# Side-chain chemistry at a nanobody interface with a CdiI domain

How can a binder cover exposed aromatic and aliphatic side chains while satisfying the charged groups among them? That is the problem posed by this site on a CdiI C-terminal domain-containing protein from Gammaproteobacteria, where tryptophans, tyrosines and isoleucines lie near glutamates and lysines.

Target sequence: MKVTCKTNKIGENFSAETASRLKRYISIGDDELEIEIGKEYVVYGIELWDNSPWLYICAEPYDEYPKPFALDFFEISDKKLSSHWILKSKETHNNKNKTQFVFQEWAEDDSFYENLVNEDQTCITIFNRYKKLIDTE

Starting binder, a 119-residue nanobody (VHH): DVQLVESGGGLVQAGGSLRLSCAASGFKFRNSDMYWGRQAPGKGREWVSGINIDGSNTYYADSVKGRFTISRDNAKNTLYLQMNNLKPEDTALYYCARKLWPLSDDIYWGQGTQVTVSS

In silico complex, binder last:
């Protein structure tokens, strides 16, 4: 799955409801996100959260972990889902559903993403393996 | 385990300054957005300021803009809040905070440091 960035700002072309939802999860003073308009990105996972899809993308090619960006910022340029993803869904303690389409080790370990962001070498090695596989689909 | 330890609070006269520090451990500080919150007596917690991983983006509540400056030292795993021109309404317990993820409602709070501004 690949997406092309169409906007990197929460602007007037978003509904008030969409803008409010996005601002709830887009951190810190953001007039502009770290994605480049017109650039194509590979999607390494999807999370359905708070009634919307979020895409896990490496904004820089050397990133050791992907970050979630709202689908609202992109146009889908390759609609094929990765063959390496499995479905996981659970209800959180806040009574929100969290549904993920991600690779097995991530789906089956609630700590996988936190460990990856914290630079655990086993998690980095696993992510890099799937990144290469997904990049070549 | 995640730990956030605030320091630098105290009693100060109105118009004075304080610098808060937050020592962080148990996670990769350089990969985490960081926040300051506060809780005044009889009120709920409110966000005061936030800073992204490299300090290129900052947030301030309207009540503190132009008076407070957030900063971080990723080499020392330390978050700072410079508070200038303090007002009695700034009296609160000040907390360092870390969100688990951008898509998490869960927040890890420190124990807090008391700031008291006398008139």
């Amino acid at each position: 799955m690949k997406v092309t960035c169409k906007t990197n700002k929460i602007g007037e072309n978003f509904s008030a409801e969409t803008a409010s939802r996005l601002k709830r999860y887009i951190s810190i003073g953001d007039d502009e996100l770290e994605i480049e308009i017109g650039k194509e990105y590979v999607v390494y996972g999807i999370e359905l959260w708070d009634n919307s899809p979020w895409l896990y993308i490496c904004a820089e090619p050397y990133d050791e972990y992907p970050k979630p960006f709202a689908l609202d910022f992109f146009e889908i340029s390759d609609k094929k889902l990765s063959s390496h993803w499995i479905l996981k869904s659970k209800e959180t303690h806040n009574n929100k559903n969290k549904t993920q389409f991600v690779f097995q080790e991530w789906a089956e370990d609630d700590s996988f993403y936190e460990n990856l962001v914290n630079e655990d070498q086993t998690c980095i090695t696993i992510f890099n393996r799937y990144k290469k596989l997904i990049d070549t689909e | 385990d995640v730990q956030l330890v605030e320091s630098g609070g105290g009693l100060v006269q109105a118009g004075g300054s304080l610098r808060l520090s937050c020592a962080a451990s148990g996670f990769k500080f350089r990969n985490s957005d960081m926040y300051w919150g506060r809780q005044a007596p009889g009120k709920g917690r409110e966000w005061v300021s936030g800073i992204n991983i490299d300090g290129s983006n900052t947030y301030y509540a309207d009540s503190v803009k132009g008076r407070f400056t957030i900063s971080r030292d990723n080499a020392k795993n330390t978050l700072y809040l410079q508070m200038n021109n303090l007002k009695p309404e700034d009296t609160a317990l000040y907390y360092c905070a870390r969100k688990l993820w951008p898509l998490s409602d869960d927040i890890y709070w420190g124990q807090g440091t008391q700031v008291t501004v006398s008139s």

Numbering is sequential along each chain and follows no antibody scheme. Every substitution is in the binder, whose binding loops are CDR1, CDR2 and CDR3. All structures and binding effects here are computed predictions, not experimental findings.

## N57→S

Q: Does N57→S in CDR2 leave the target bound more firmly than the starting design does?

A: No, about as firmly in the prediction. Asparagine grazes target I28 and G29, while the smaller serine hydrogen-bonds to target D31. An exposed bond may gain little over bonding to water. The starting design remains the current lead.

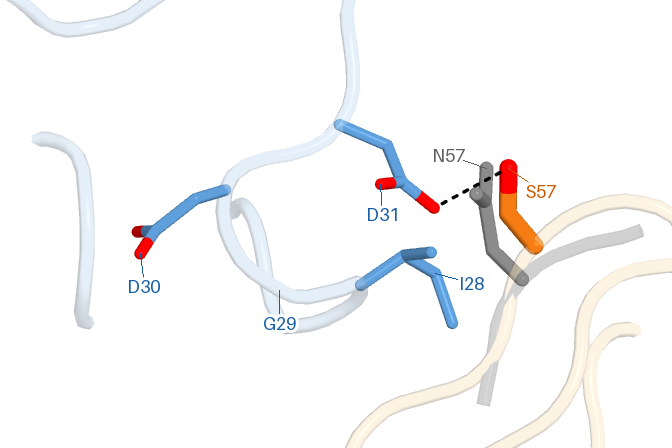
N57→S near target I28, G29, D30 and D31, with the old side chain gray, the new one orange and target residues blue. Throughout, dashed lines are the polar contacts of just the one model drawn; some don't hold up in repeat predictions, and the text doesn't count them.

## R98→K

Q: True or false: relative to the current lead, R98→K in CDR3 would favor binding.

A: True, by a large predicted margin, and it is carried forward. Arginine lightly brushes target E114 and N118, and lysine only E114. Elsewhere, binder D33 and Y35 move from target I28 to I26, and binder N31 gains a hydrogen bond to target Y65. The slimmer cation may let the loops settle differently, since its own contacts do not explain the gain.

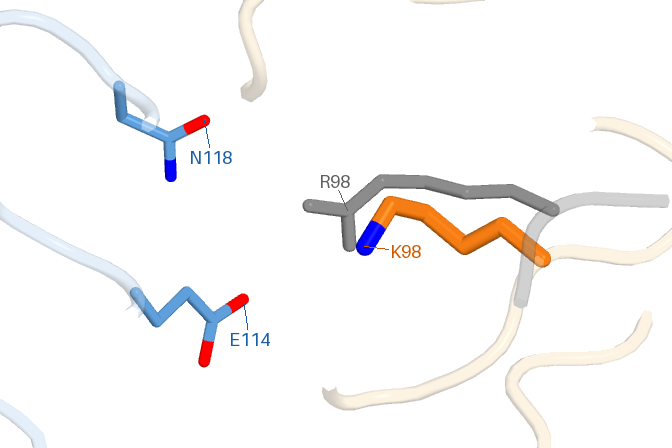
R98→K near target E114 and N118.

## L100→F

Q: Does L100→F in CDR3 make a weaker binder?

A: Yes, it is predicted to be weaker. Leucine skims target E114, while phenylalanine finds no lasting partner. Binder K99 gains a bond to the backbone of target R24, but binder D33 and Y35 slip from target I26 back to I28. The ring may unsettle the surrounding fit.

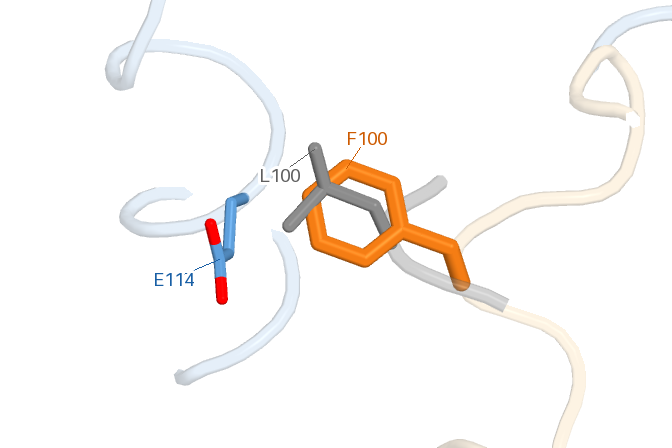
L100→F near target E114.

## S56→A

Q: Is the candidate with S56→A in CDR2 a better binder than the current lead?

A: No, they are predicted to be on par. Both residues only just reach target D31, so the hydroxyl appears dispensable. The current lead stays.

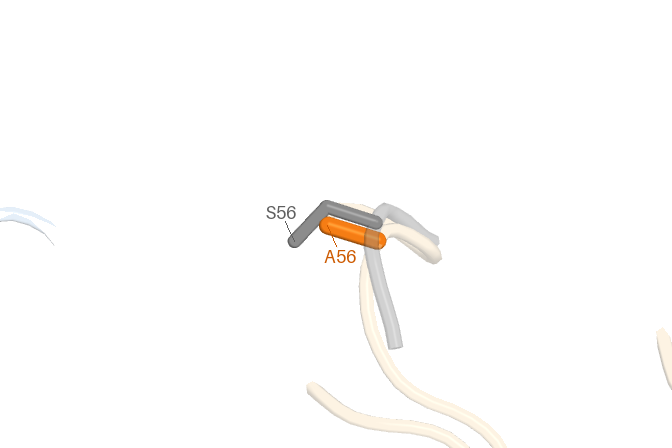
Close-up of S56→A.

## L103→D

Q: Would dropping the CDR3 substitution L103→D from the panel mean missing a better binder?

A: No, predicted binding declines sharply. Leucine nestles among target Y25, E47, W49, W54 and P68. Aspartate keeps only W49, and the binder shifts, its W101 taking over several vacated contacts. A carboxylate probably suits this largely nonpolar pocket poorly, especially beside target E47.

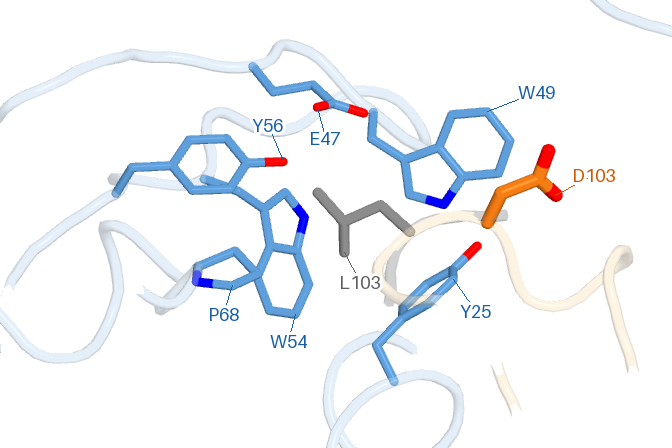
L103→D among target Y25, E47, W49, W54, Y56 and P68.

## L103→F

Q: Does the L103→F candidate lose or gain affinity against the current lead?

A: It loses a great deal of predicted affinity. Phenylalanine keeps most of leucine's partners but loses target Y25, and the binder moves, separating its D33 from target I26. Hydrophobicity alone seems insufficient: a flat ring apparently fits less well than a branched chain.

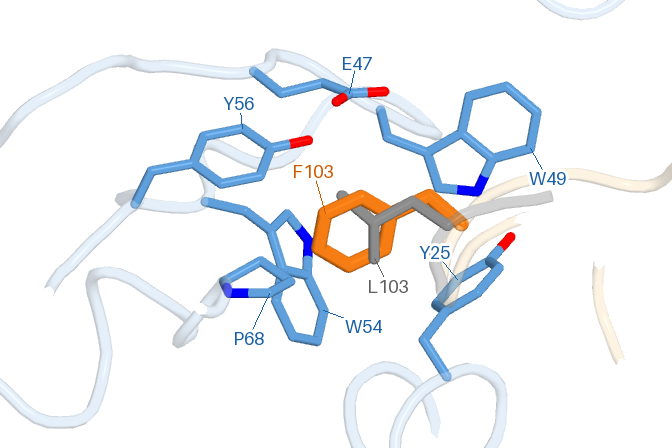
L103→F among target Y25, E47, W49, W54, Y56 and P68.

## W101→T

Q: Does W101→T in CDR3 leave the target bound more firmly than the current lead does?

A: Yes, more firmly in the model, and it is carried forward. In the design it replaces, tryptophan lies against target K98. Threonine instead meets target Y113, while binder Y108 gains packing and a hydrogen bond with target E114. Less bulk plausibly lets CDR3 approach this helix.

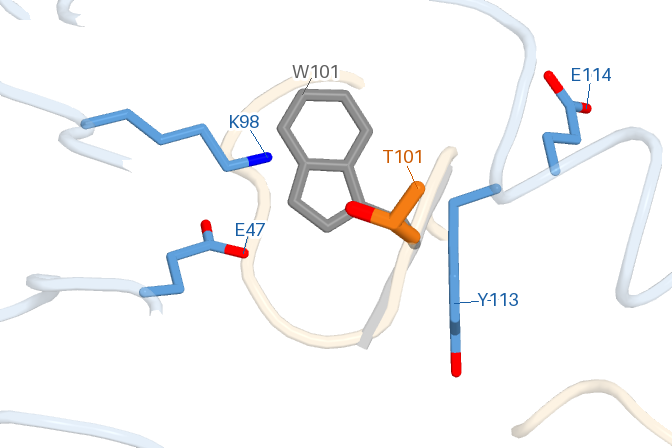
W101→T near target E47, K98, Y113 and E114.

## D105→L

Q: True or false: D105→L in CDR3 would favor binding over the current lead.

A: False; it is predicted to disfavor binding greatly. Aspartate touches target W49, hydrogen-bonds to target N94 and forms a salt bridge with target K96. Leucine can supply neither polar interaction, a likely cause, though this candidate cannot be placed reliably on the target.

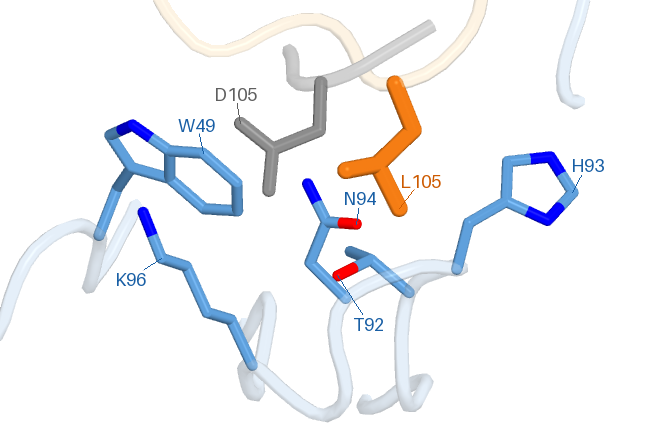
D105→L, laid onto the earlier design's pose, near target W49, N94 and K96.

## P102→I

Q: Does P102→I in CDR3 weaken binding?

A: Yes, modelled binding is weaker. Proline rests against target P68 and Y113. Isoleucine exchanges Y113 for target W54, and the binder repositions, losing its D33 contact with target I26. Proline's rigid ring may hold the loop in a useful shape.

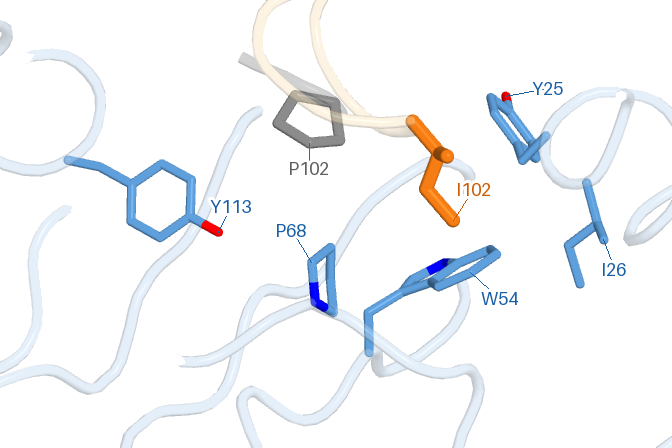
P102→I near target W54, P68 and Y113.

## K28→S

Q: Is the candidate with K28→S in CDR1 a better binder than the current lead?

A: No, it is predicted to be poorer. The backbone hydrogen bond to target N118 survives, but lysine's packing and salt bridge with target E119 give way to a hydrogen bond. Reach and positive charge both plausibly matter.

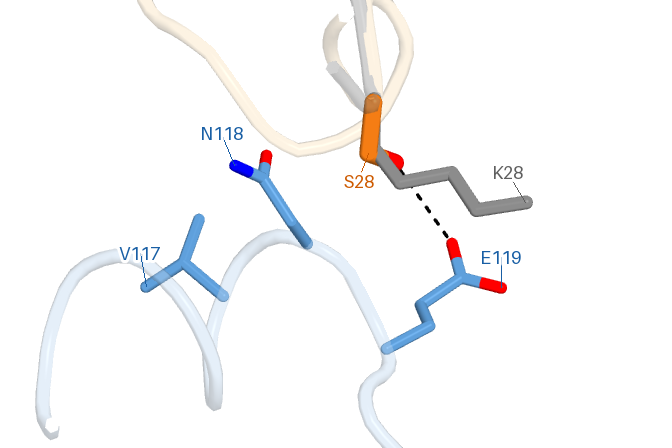
K28→S near target V117, N118 and E119.

## D33→A

Q: Would leaving out D33→A, in CDR1, mean missing a better binder?

A: No, computed binding falls steeply. Aspartate sits against target I26, while alanine makes no consistent contact, and binder N52 also loses I26. Aspartate has no salt bridge to the target, so its value may lie in shape or loop organization.

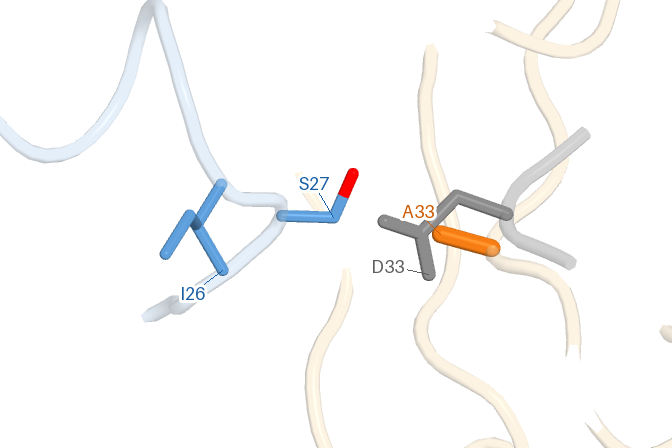
D33→A near target I26 and S27.

## N57→S with R98→K and W101→T

Q: Does N57→S lose or gain affinity when made on the current lead?

A: It loses predicted affinity. Asparagine lightly touches target I26, I28 and G29. Serine settles against I28, while packing is lost between binder N52 and target I26, and between binder Y108 and target E114. A substitution that is neutral in one background can be costly in another.

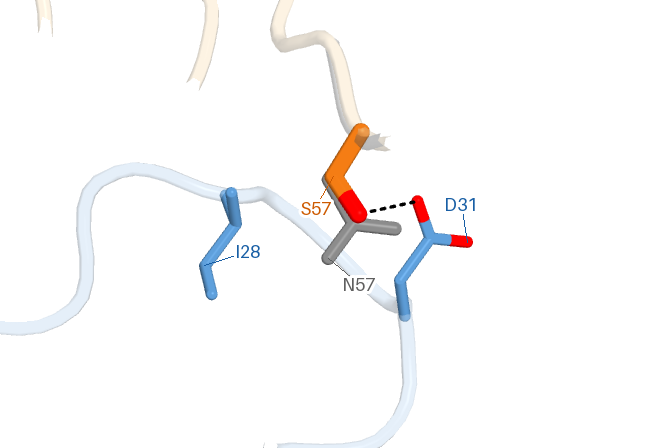
N57→S near target I28 and D31, with the old binder laid onto the new pose.

## N31→F

Q: Does N31→F in CDR1 leave the target held more firmly than before?

A: No, far less firmly in the prediction. Asparagine hydrogen-bonds to target Y65 and the backbone of target V117. Phenylalanine's side chain cannot replace those bonds and may crowd the site. No trustworthy pose emerges, so its contacts are unknown.

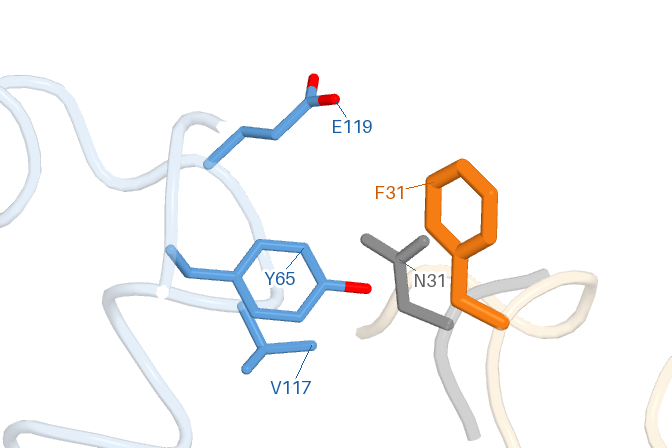
N31→F near target Y65, V117 and E119.

## K28→T

Q: True or false: relative to the current lead, K28→T would favor binding.

A: False; it is expected to disfavor binding. Threonine still touches target N118 and E119 and adds a bond to the N118 backbone. Like serine, however, it forfeits the E119 salt bridge, which suggests that the charge matters.

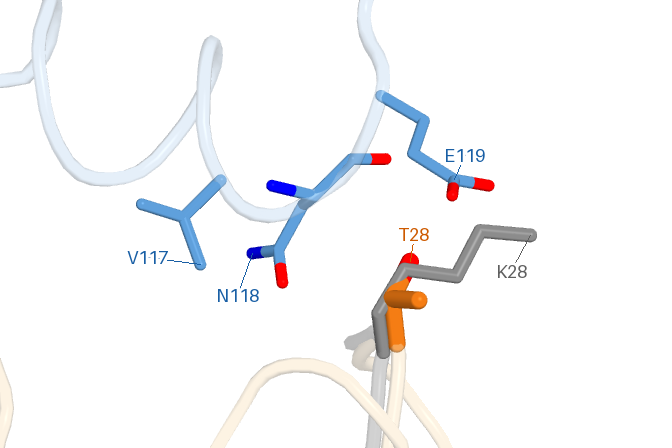
K28→T near target V117, N118 and E119.

## S32→W

Q: Does S32→W in CDR1 make a weaker binder?

A: No, a stronger one by prediction, and it is carried forward. Serine has no stable target contact, whereas tryptophan lies across target E114, V117 and N118 and hydrogen-bonds to N118. Binder N31 switches a hydrogen bond from target Y65 to E119. The broad indole probably helps by covering more of the helix.

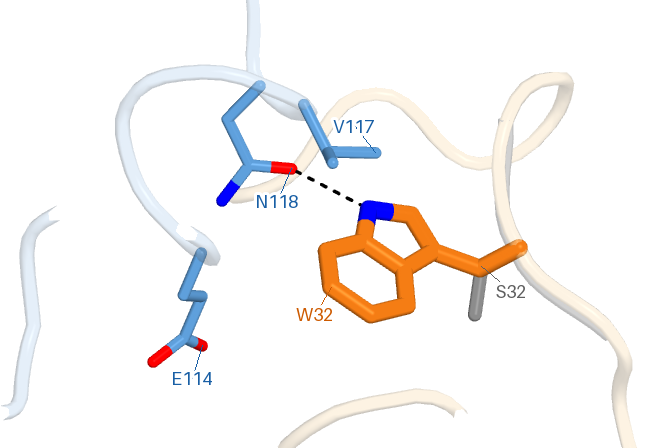
S32→W near target E114, V117 and N118.

## L103→K

Q: Is the L103→K candidate a better binder than the current lead?

A: No, it is predicted to be far poorer. Lysine keeps target Y25, W49 and W54 but loses P68 and E47, forming no salt bridge with that glutamate. Binder D33, Y35 and N52 all leave target I26. Together with aspartate and phenylalanine, this points to a pocket selective for both shape and nonpolar character.

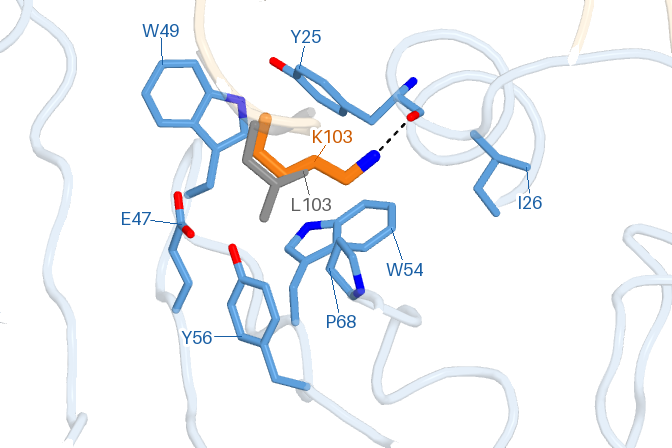
L103→K among target Y25, E47, W49, W54 and P68.

## Y108→R

Q: Would dropping Y108→R, in CDR3, mean missing a better binder?

A: No, predicted binding declines. Tyrosine both leans on target E114 and hydrogen-bonds to it, while arginine offers a salt bridge instead. Binder K98 already pairs with E114 in the current lead, so another cation may not repay the lost packing.

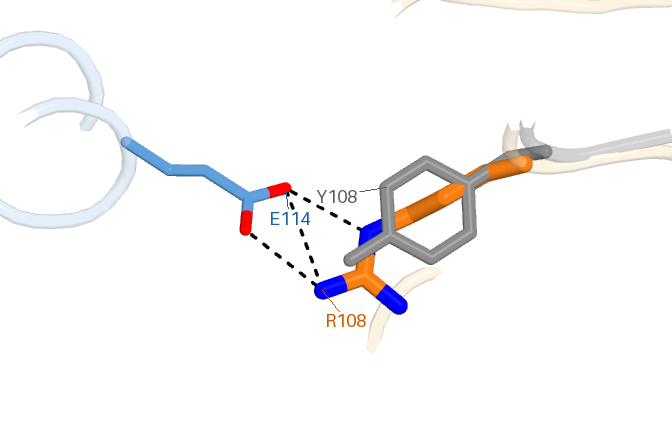
Y108→R near target E114.

## D105→E

Q: Does the D105→E candidate lose or gain affinity against the current lead?

A: It loses modelled affinity. Glutamate retains aspartate's contacts with target W49, N94 and K96, so these do not explain the decline. Binder N52 and N57 lose interactions with target I26, suggesting that the extra length nudges the wider interface.

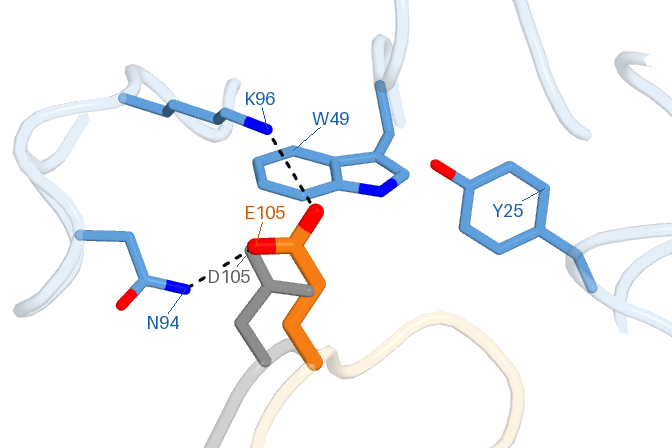
D105→E near target Y25, W49, N94 and K96.

## What the predictions favor

The best design overall carries R98→K, W101→T and S32→W. It has a confidently modelled interface and is predicted to bind far better than the start.

Final sequence: DVQLVESGGGLVQAGGSLRLSCAASGFKFRNWDMYWGRQAPGKGREWVSGINIDGSNTYYADSVKGRFTISRDNAKNTLYLQMNNLKPEDTALYYCAKKLTPLSDDIYWGQGTQVTVSS

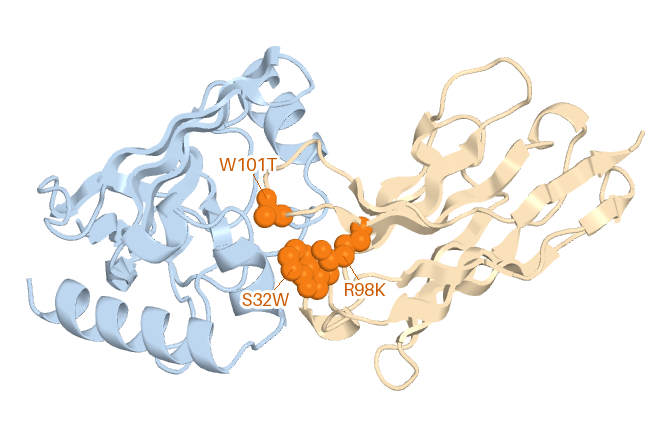
The final complex, target pale blue and binder pale orange, with side chains that differ from the start as orange spheres.

At the target's aromatic pocket, the predictions favor binder L103, supported by rigid P102 and by D105, whose short carboxylate meets target N94 and K96. Along the target helix, they favor compact T101, aromatic hydrogen-bonding W32 and Y108, and lysine over arginine at binder position 98.

Target E119 is met by the binder's positive K28 and R30 and by its small, polar N31. Target I26 is surrounded by binder D33, Y35, N52 and N57, and losing contacts there often accompanies weaker predicted binding.

The predictions argue against charge or an aromatic ring at binder position 103, extra bulk at 100, shortening K28 or D33, lengthening D105, exchanging Y108 for a cation, and making N31 or D105 nonpolar.